# Mutations in a minibinder against a bacterial DUF6950 domain-containing protein

Target sequence: MLKILPRLPDWDRRLARVTEKHLRLPGEWGVSDCLMTAMDAVEAVTGFDPAAKVRGTYSTEQGAAKLLRRRKAETVEEMLAKLFPTLPSAFSALRGDLVVVERNGVLSAGYVCEYEVAVKTETGLAFVGITEIRSAYQVGAR

Starting binder sequence: MDRDLRKLAERMPPAVRKDFLRWLDRSGRRLPREEFRRQFTALMRRHGYTDPEQIERHARVAFDGVRREAA

Structure prediction before any mutation:
Amino acid sequence: MLKILPRLPDWDRRLARVTEKHLRLPGEWGVSDCLMTAMDAVEAVTGFDPAAKVRGTYSTEQGAAKLLRRRKAETVEEMLAKLFPTLPSAFSALRGDLVVVERNGVLSAGYVCEYEVAVKTETGLAFVGITEIRSAYQVGAR
Amino acid sequence: MDRDLRKLAERMPPAVRKDFLRWLDRSGRRLPREEFRRQFTALMRRHGYTDPEQIERHARVAFDGVRREAA
Repeated sequence: MLKILPRLPDWDRRLARVTEKHLRLPGEWGVSDCLMTAMDAVEAVTGFDPAAKVRGTYSTEQGAAKLLRRRKAETVEEMLAKLFPTLPSAFSALRGDLVVVERNGVLSAGYVCEYEVAVKTETGLAFVGITEIRSAYQVGAR
Repeated sequence: MDRDLRKLAERMPPAVRKDFLRWLDRSGRRLPREEFRRQFTALMRRHGYTDPEQIERHARVAFDGVRREAA
């Protein structure tokens, strides 16, 4: 589990810039997929990039799956639960926290933003309702 | 029950969900937006939720769901 860092003083402005960056940015494995985009949000909020050593080291869905297996995780949900404190319920998620949503039978990492939940797609970002959060994870100290 | 309202309730911790659903049935479904927001906020604070943005976001989802049911 990662150390719980304080949030940066301007974490909310930094998070808004991550959302703006990804809004129309195509999804790309290892660069701007849902996990790498969620880790961009973590770096914006805390100043620490949990993906620094793996970013850019894979370029396919199979490569992403191999990354999960190396961390002894079958799903992104299992991996996030190993790295971040799990919130007692999805109801507890705050802006800047990580979440998992299920879209079309697939679990995707996302984060809470001012437009509810941001999830990376092939063409940019999708925004889904907070009612769609399956699990939530603490980002930064409270 | 409205889809979003049901999903919201399902995500609440059990004690919160019980209070929320009881409150909805006894009075919340009939309240105007301003009073709904005030009473929902008080309910959330009673259960230890203090973040205004979180409370407001959930209040909007809940109220909109109640109004869709009534339509």

All structures and outcomes described here were computed, and none was confirmed by experiment.

## Glu53 to Arg

Mutating Glu53 to Arg, in the binder's fourth helix, weakened predicted binding relative to the starting design, which served as the first template. Glu53 had formed a salt bridge with target Arg95. The arginine found a new partner in target Glu114, but also placed its positive charge beside Arg95, and that repulsion probably outweighed the gain.

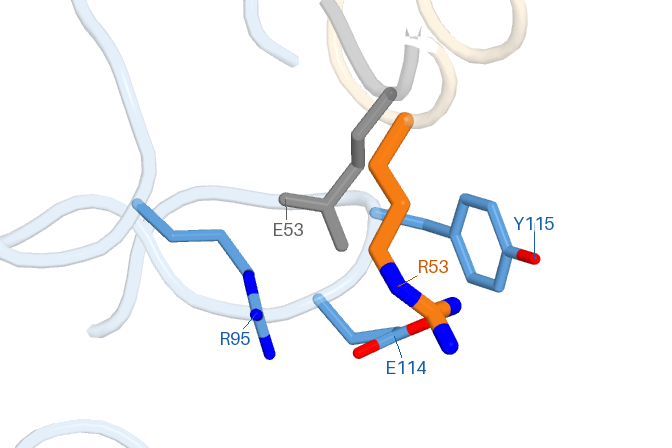
Glu53 to Arg near target Arg95, Glu114 and Tyr115, with the old side chain gray, the new one orange and target residues blue. Throughout, dashed lines are the polar contacts of just the one model drawn; the discussion ignores those that don't recur across predictions.

## Met12 to Leu

The candidate carrying Met12 to Leu, in the loop after the first helix, ranked lower than the template. Both side chains rested against target Phe91, but with leucine present, binder Leu8 and Pro13 lost contact with that ring. Flexible methionine may have accommodated these neighbors better than branched leucine.

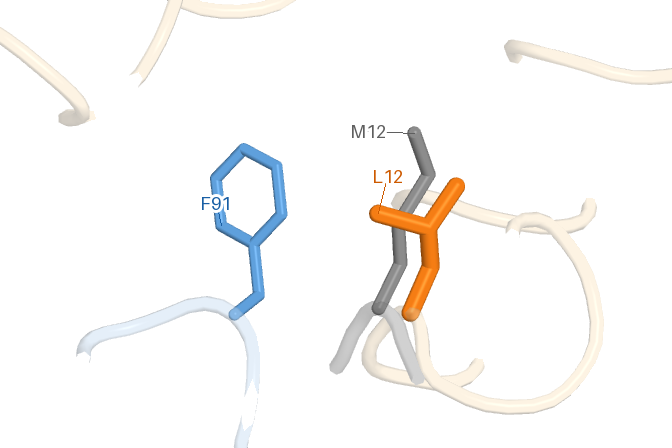
Met12 to Leu beside target Phe91.

## Leu8 to Tyr

Predicted binding was weaker with Leu8 to Tyr in the first helix. Tyrosine kept the leucine's contact with target Phe91 and also reached Thr131. However, binder Arg3 lost its salt bridge to target Glu132, and binder Lys7 and Pro13 lost packing contacts, suggesting that the larger ring displaced this part of the binder.

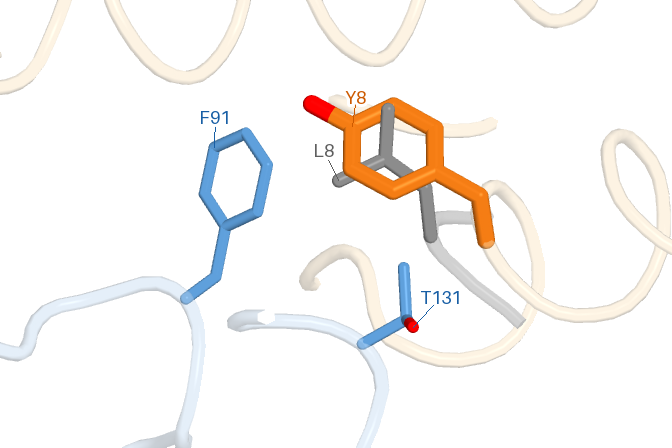
Leu8 to Tyr with target Phe91 and Thr131.

## Leu8 to Gln and Arg11 to Glu

Together, Leu8 to Gln and Arg11 to Glu ranked far lower, and the binder could not be placed reliably on the target. In the template, Leu8 covered target Phe91, while Arg11 donated hydrogen bonds to the backbone of target Thr131 and Ile133. Glutamine is more polar than leucine, and glutamate cannot donate such bonds, so either mutation could have contributed.

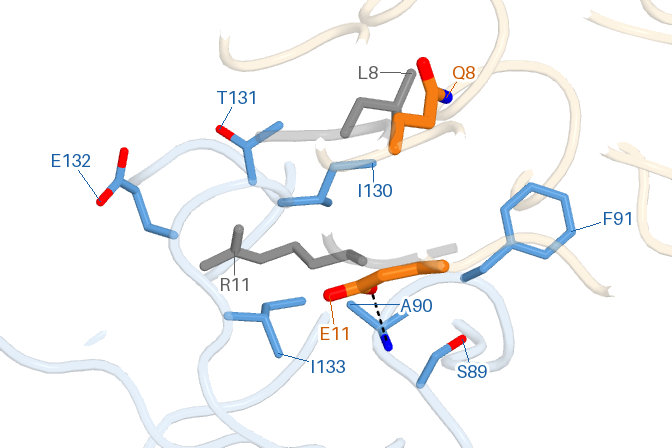
Leu8 to Gln and Arg11 to Glu, with target Ser89 to Phe91 and Ile130 to Ile133.

## Pro13 to Tyr

Pro13 to Tyr made predicted binding much weaker and left the binding geometry uncertain. The proline had sat against target Ser89 and Phe91, in the loop following the binder's first helix. Its small ring restricts the backbone, so the mutation may have loosened the loop as well as crowded the interface.

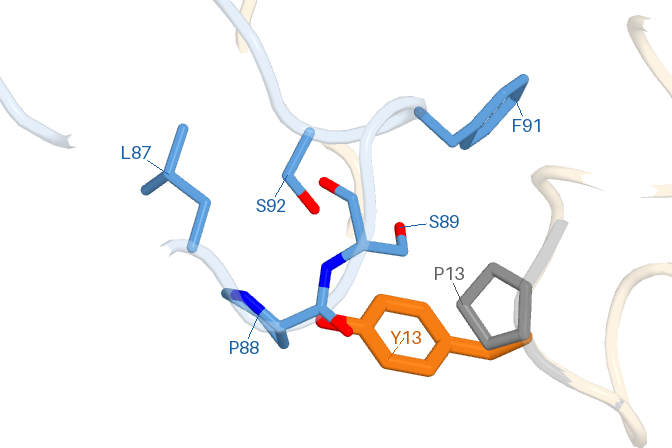
Pro13 to Tyr laid onto the template's pose, with target Leu87, Pro88, Ser89, Phe91 and Ser92.

## His58 to Val

With His58 to Val in the fourth helix, the candidate ranked lower. Histidine had touched target Phe91 and Ile130, whereas valine reached only Phe91. Valine is poorly suited to helices and offers no polar group, either of which might have mattered here.

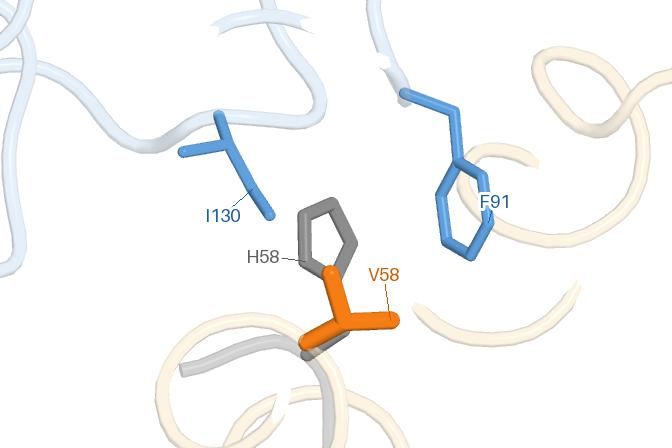
His58 to Val near target Phe91 and Ile130.

## Lys7 to Glu

Reversing a charge in the first helix, Lys7 to Glu, gave weaker predicted binding. Packing against target Thr131 survived, but the salt bridge with Glu132 did not. Binder Asp4 already lay close to that glutamate, so a further acid was probably unwelcome.

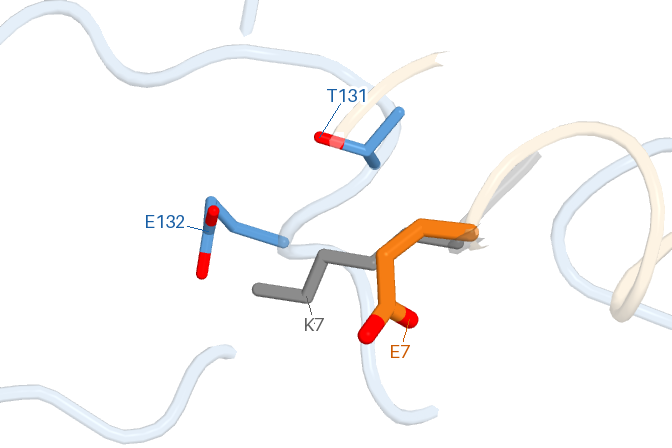
Lys7 to Glu beside target Thr131 and Glu132.

## Glu53 to Met

Glu53 to Met ranked below the template. Methionine lay against target Arg95 and Glu114, and binder Arg57 gained hydrogen bonds to the backbone of target Cys113 and Glu114, but the salt bridge to Arg95 was gone. Since neutral and positive replacements both fared worse, the acidic group itself appeared useful.

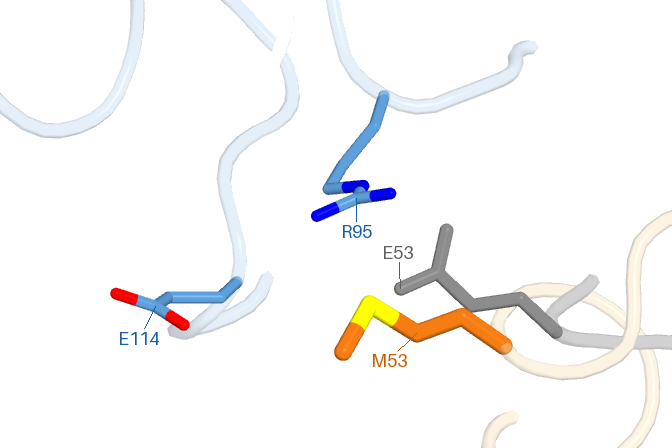
Glu53 to Met with target Arg95 and Glu114.

## His58 to Asn

Predicted binding became stronger with His58 to Asn, and this candidate became the template. Like valine, asparagine kept the contact with target Phe91 and gave up the one with Ile130, so the contacts did not explain their opposite outcomes. A compact polar side chain without branching next to the backbone may simply have fitted better.

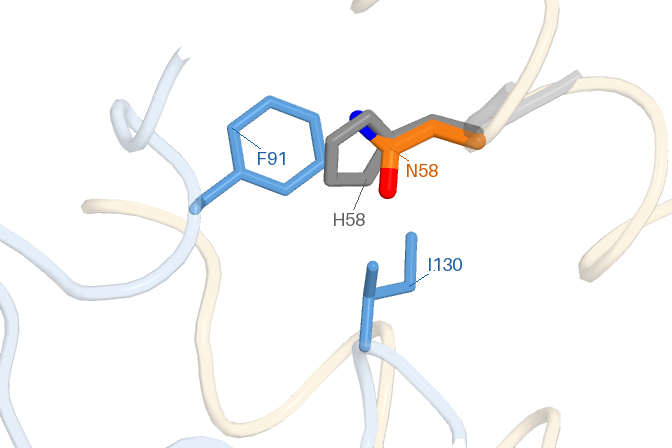
His58 to Asn near target Phe91 and Ile130.

## Arg11 to Trp

Arg11 to Trp ranked higher than the Asn58 template and was carried forward. Arginine had packed against target Ala90 and Thr131 and bonded to the backbone of Thr131 and Ile133. Tryptophan gave up those bonds but spread across Ser89, Ala90, Ile130 and Thr131, and its own backbone formed a hydrogen bond to Ser89.

Nearby, binder Asp4 and Lys7 gained hydrogen bonds to target Thr131, although Lys7 lost its salt bridge to Glu132. The rearrangement as a whole, rather than ring size alone, may have accounted for the gain.

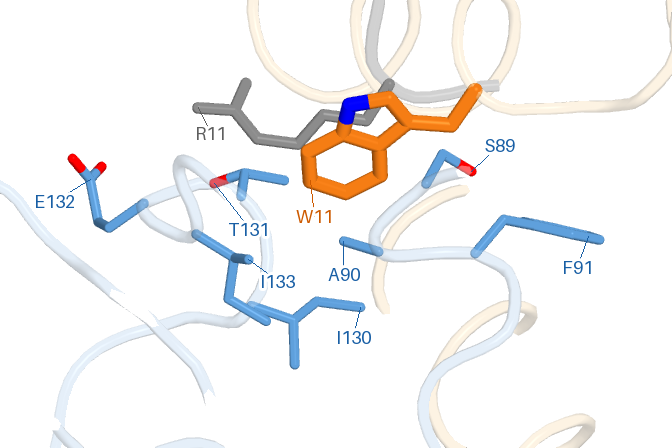
Arg11 to Trp among target Ser89 to Phe91 and Ile130 to Ile133.

## Trp11 to Gln and Arg67 to Glu

Combining Trp11 to Gln with Arg67 to Glu strengthened predicted binding, and both entered the template. Glutamine gave up the tryptophan's contacts with target Ser89, but packed against Ala90, Phe91 and Thr131 and hydrogen bonded to the backbone of Ile130, Thr131 and Ile133. An amide, able to donate and accept, suits such exposed backbone groups. Binder Lys7 also recovered its salt bridge to target Glu132.

Position 67, in the fourth helix, had no persistent target contact as either residue. The contacts thus pointed toward Gln11, but the two mutations were not separated, and an effect through overall charge remained possible.

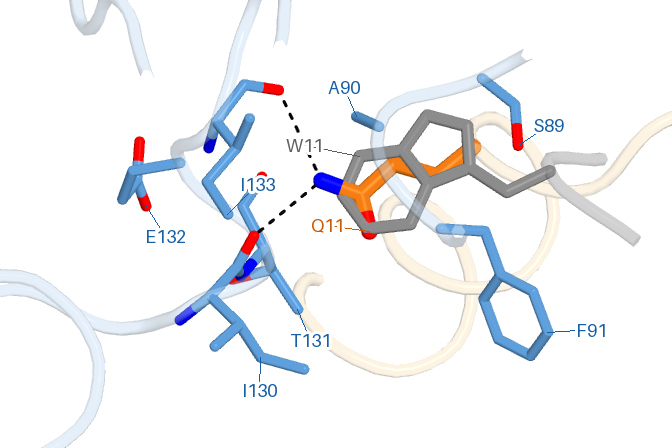
Trp11 to Gln among target Ser89 to Phe91 and Ile130 to Ile133.

## Leu8 to Asn

The Leu8 to Asn candidate ranked lower. Where leucine had packed against target Phe91, asparagine only grazed Phe91 and Thr131. Binder Asp4 also lost its packing on Thr131, and binder Arg57 its hydrogen bond to the backbone of target Ala93. Taken with the tyrosine result, this suggested that position 8 favored a medium-sized nonpolar side chain.

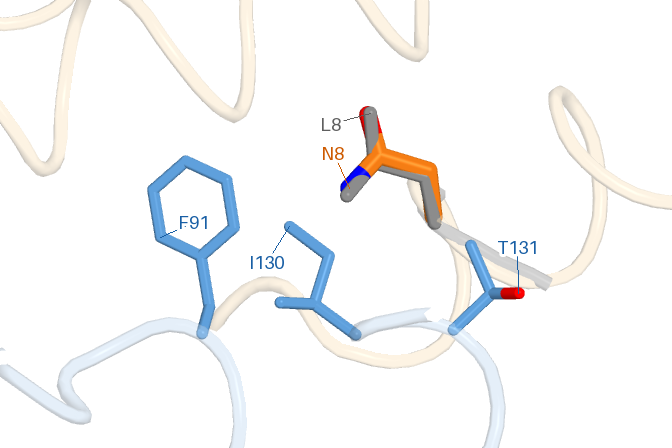
Leu8 to Asn with target Phe91, Ile130 and Thr131.

## Pro13 to Asn and Arg57 to His

Predicted binding was far weaker for Pro13 to Asn paired with Arg57 to His, and no dependable complex emerged. Pro13 had touched target Ser89, while Arg57 had bonded to the Ala93 backbone and lain against Ile130. Losing the proline again may have been costly, but the shorter reach of histidine could equally have contributed.

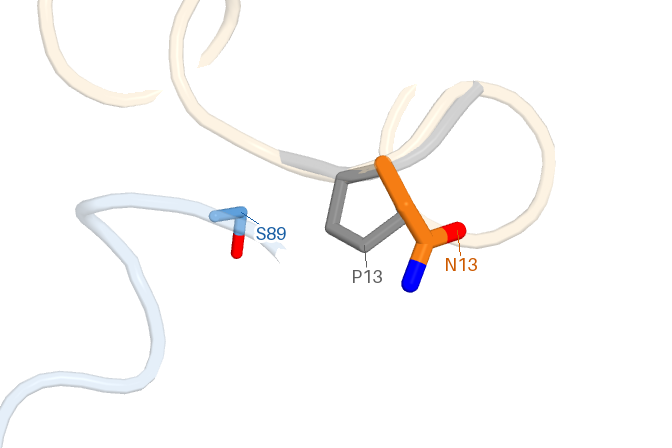
Pro13 to Asn laid onto the template's pose, beside target Ser89.

## Gln11 to Leu and Asp51 to Val

Gln11 to Leu with Asp51 to Val ranked far below the template, with the binder's position unresolved. Leucine could not reproduce the glutamine's side-chain hydrogen bonds to the target backbone. Valine replaced an aspartate that touched target Leu94 from the loop before the fourth helix. The share of each mutation was unknown.

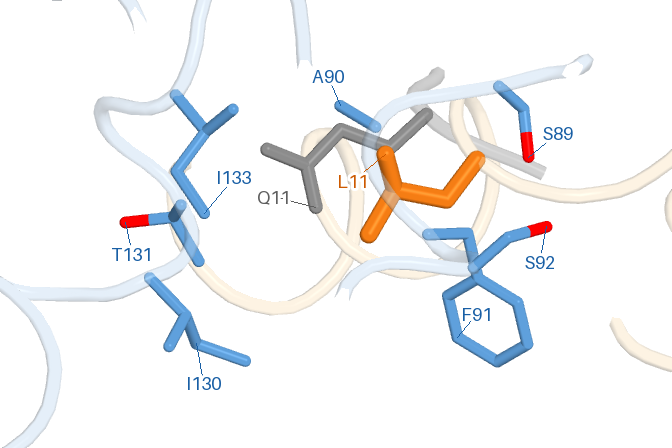
Gln11 to Leu laid onto the template's pose, with target Ser89 to Ser92, Ile130, Thr131 and Ile133.

## Arg3 to Tyr and Asn58 to Asp

The pair Arg3 to Tyr and Asn58 to Asp sharply weakened predicted binding and yielded no trustworthy model of the complex. Tyrosine removed the charge that had paired with target Glu132, and aspartate introduced one at a position facing the nonpolar Phe91. Both were plausible liabilities, and neither was tested alone.

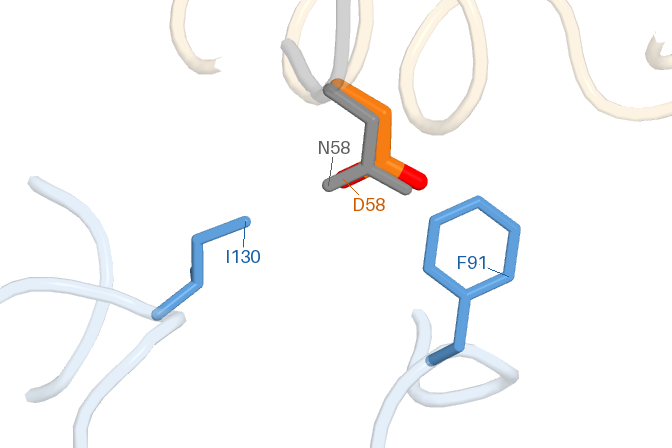
Asn58 to Asp laid onto the template's pose, near target Phe91 and Ile130.

## Asp51 to Leu

On its own, Asp51 to Leu ranked far lower. Leucine still touched target Leu94, and only the contact between binder Pro13 and target Ser89 disappeared, too little to explain the drop. Aspartate just before a helix often stabilizes its first turn, a role that neither leucine nor valine could have filled.

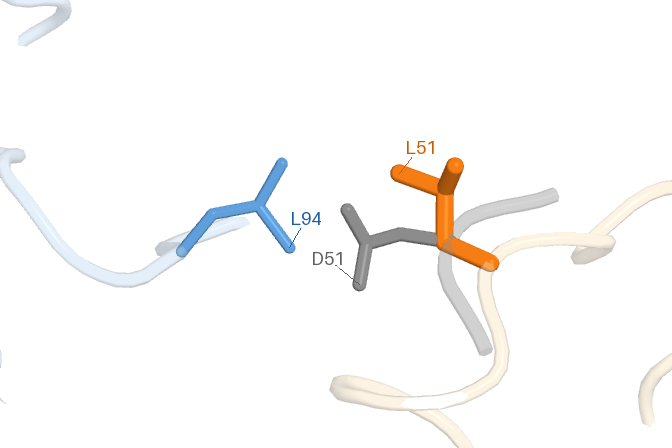
Asp51 to Leu beside target Leu94.

## Phe40 to Tyr

Phe40 to Tyr, in the third helix, left predicted binding essentially unchanged, and the template kept phenylalanine. Either ring only brushed target Phe91, so the added hydroxyl apparently had little to gain or disturb.

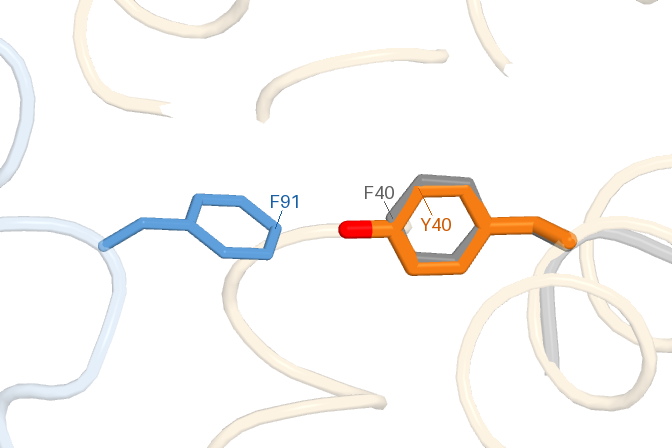
Phe40 to Tyr near target Phe91.

## Gln54 to Tyr

Much weaker predicted binding followed Gln54 to Tyr in the fourth helix. Tyrosine preserved the hydrogen bond to the backbone of target Phe91 and the contact with Leu94, and added packing on Phe91. Across the interface, however, binder Gln11 lost its packing on target Thr131 and its bond to Ile133. The bulkier ring may have shifted the binder at the expense of those contacts.

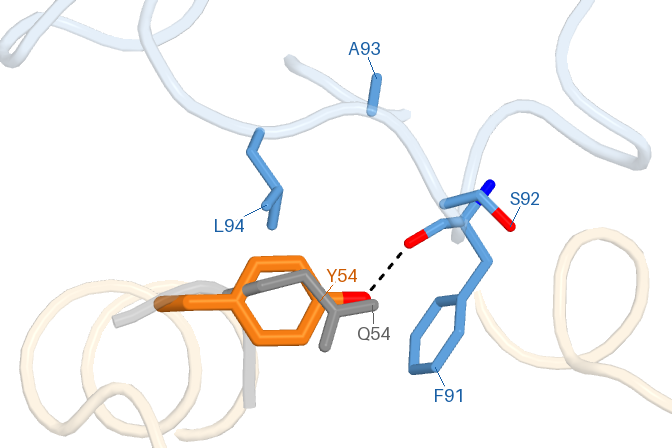
Gln54 to Tyr with target Phe91, Ser92, Ala93 and Leu94.

## Gln11 to Tyr

The Gln11 to Tyr candidate ranked far lower. Tyrosine retained the glutamine's contacts and added packing and a hydrogen bond with target Ser89. Binder Pro13 lost its contact with Ser89, and binder Lys7 its salt bridge to target Glu132. Because tryptophan had ranked higher than arginine despite losing the same salt bridge, neither that loss nor bulk alone explained the size of the decline.

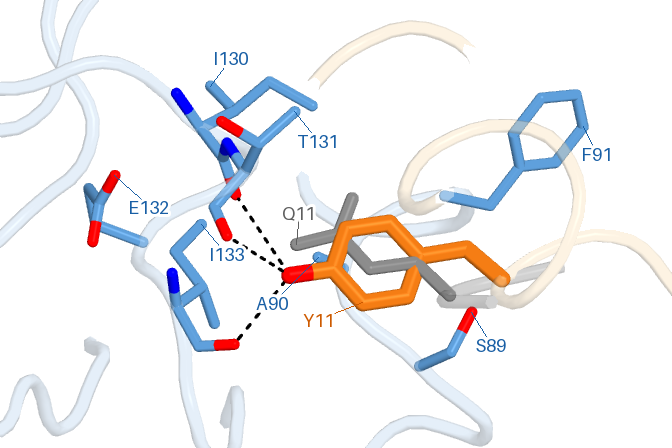
Gln11 to Tyr among target Ser89 to Phe91 and Ile130 to Ile133.

## Final design

The best design carried Arg11 to Gln, His58 to Asn and Arg67 to Glu. It ranked far higher than the starting design, and its interface was predicted with confidence.

Final binder sequence: MDRDLRKLAEQMPPAVRKDFLRWLDRSGRRLPREEFRRQFTALMRRHGYTDPEQIERNARVAFDGVEREAA

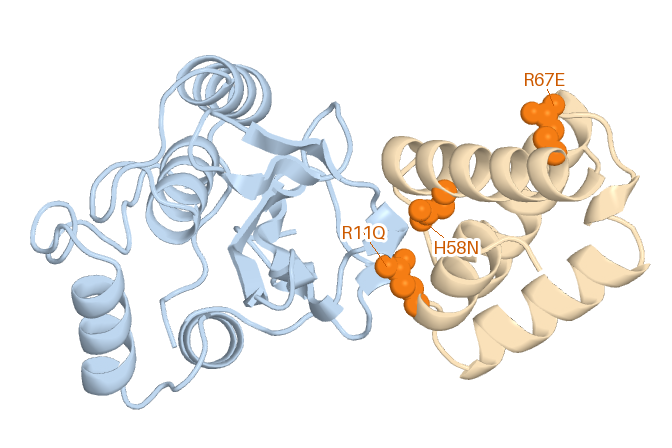
The final complex, with the target pale blue, the binder pale orange and side chains differing from the start shown as orange spheres.

## What the predictions favored

The interface centered on target Phe91, surrounded by binder Leu8, Gln11, Met12, Met44, Tyr49 and Asn58. The predictions favored leucine at position 8, methionine at 12, a retained proline at 13 and a small neutral amide at 58. Glutamine served well at 11 and 54, where it bonded to the target backbone around Thr131 and at Phe91, respectively. Binder Arg57 and Val61 covered target Ile130, although neither was varied alone.

Around this center, the preferred design matched charges: binder Arg3 and Lys7 with target Glu132, binder Glu53 with target Arg95, and binder Arg60, never mutated, with target Glu116. The predictions argued against removing the charge pairs at 7 and 53, making Asp51 hydrophobic, or placing tyrosine at 8, 11, 13 or 54. Extra contacts at one position often came with losses elsewhere, and did not by themselves signal stronger predicted binding.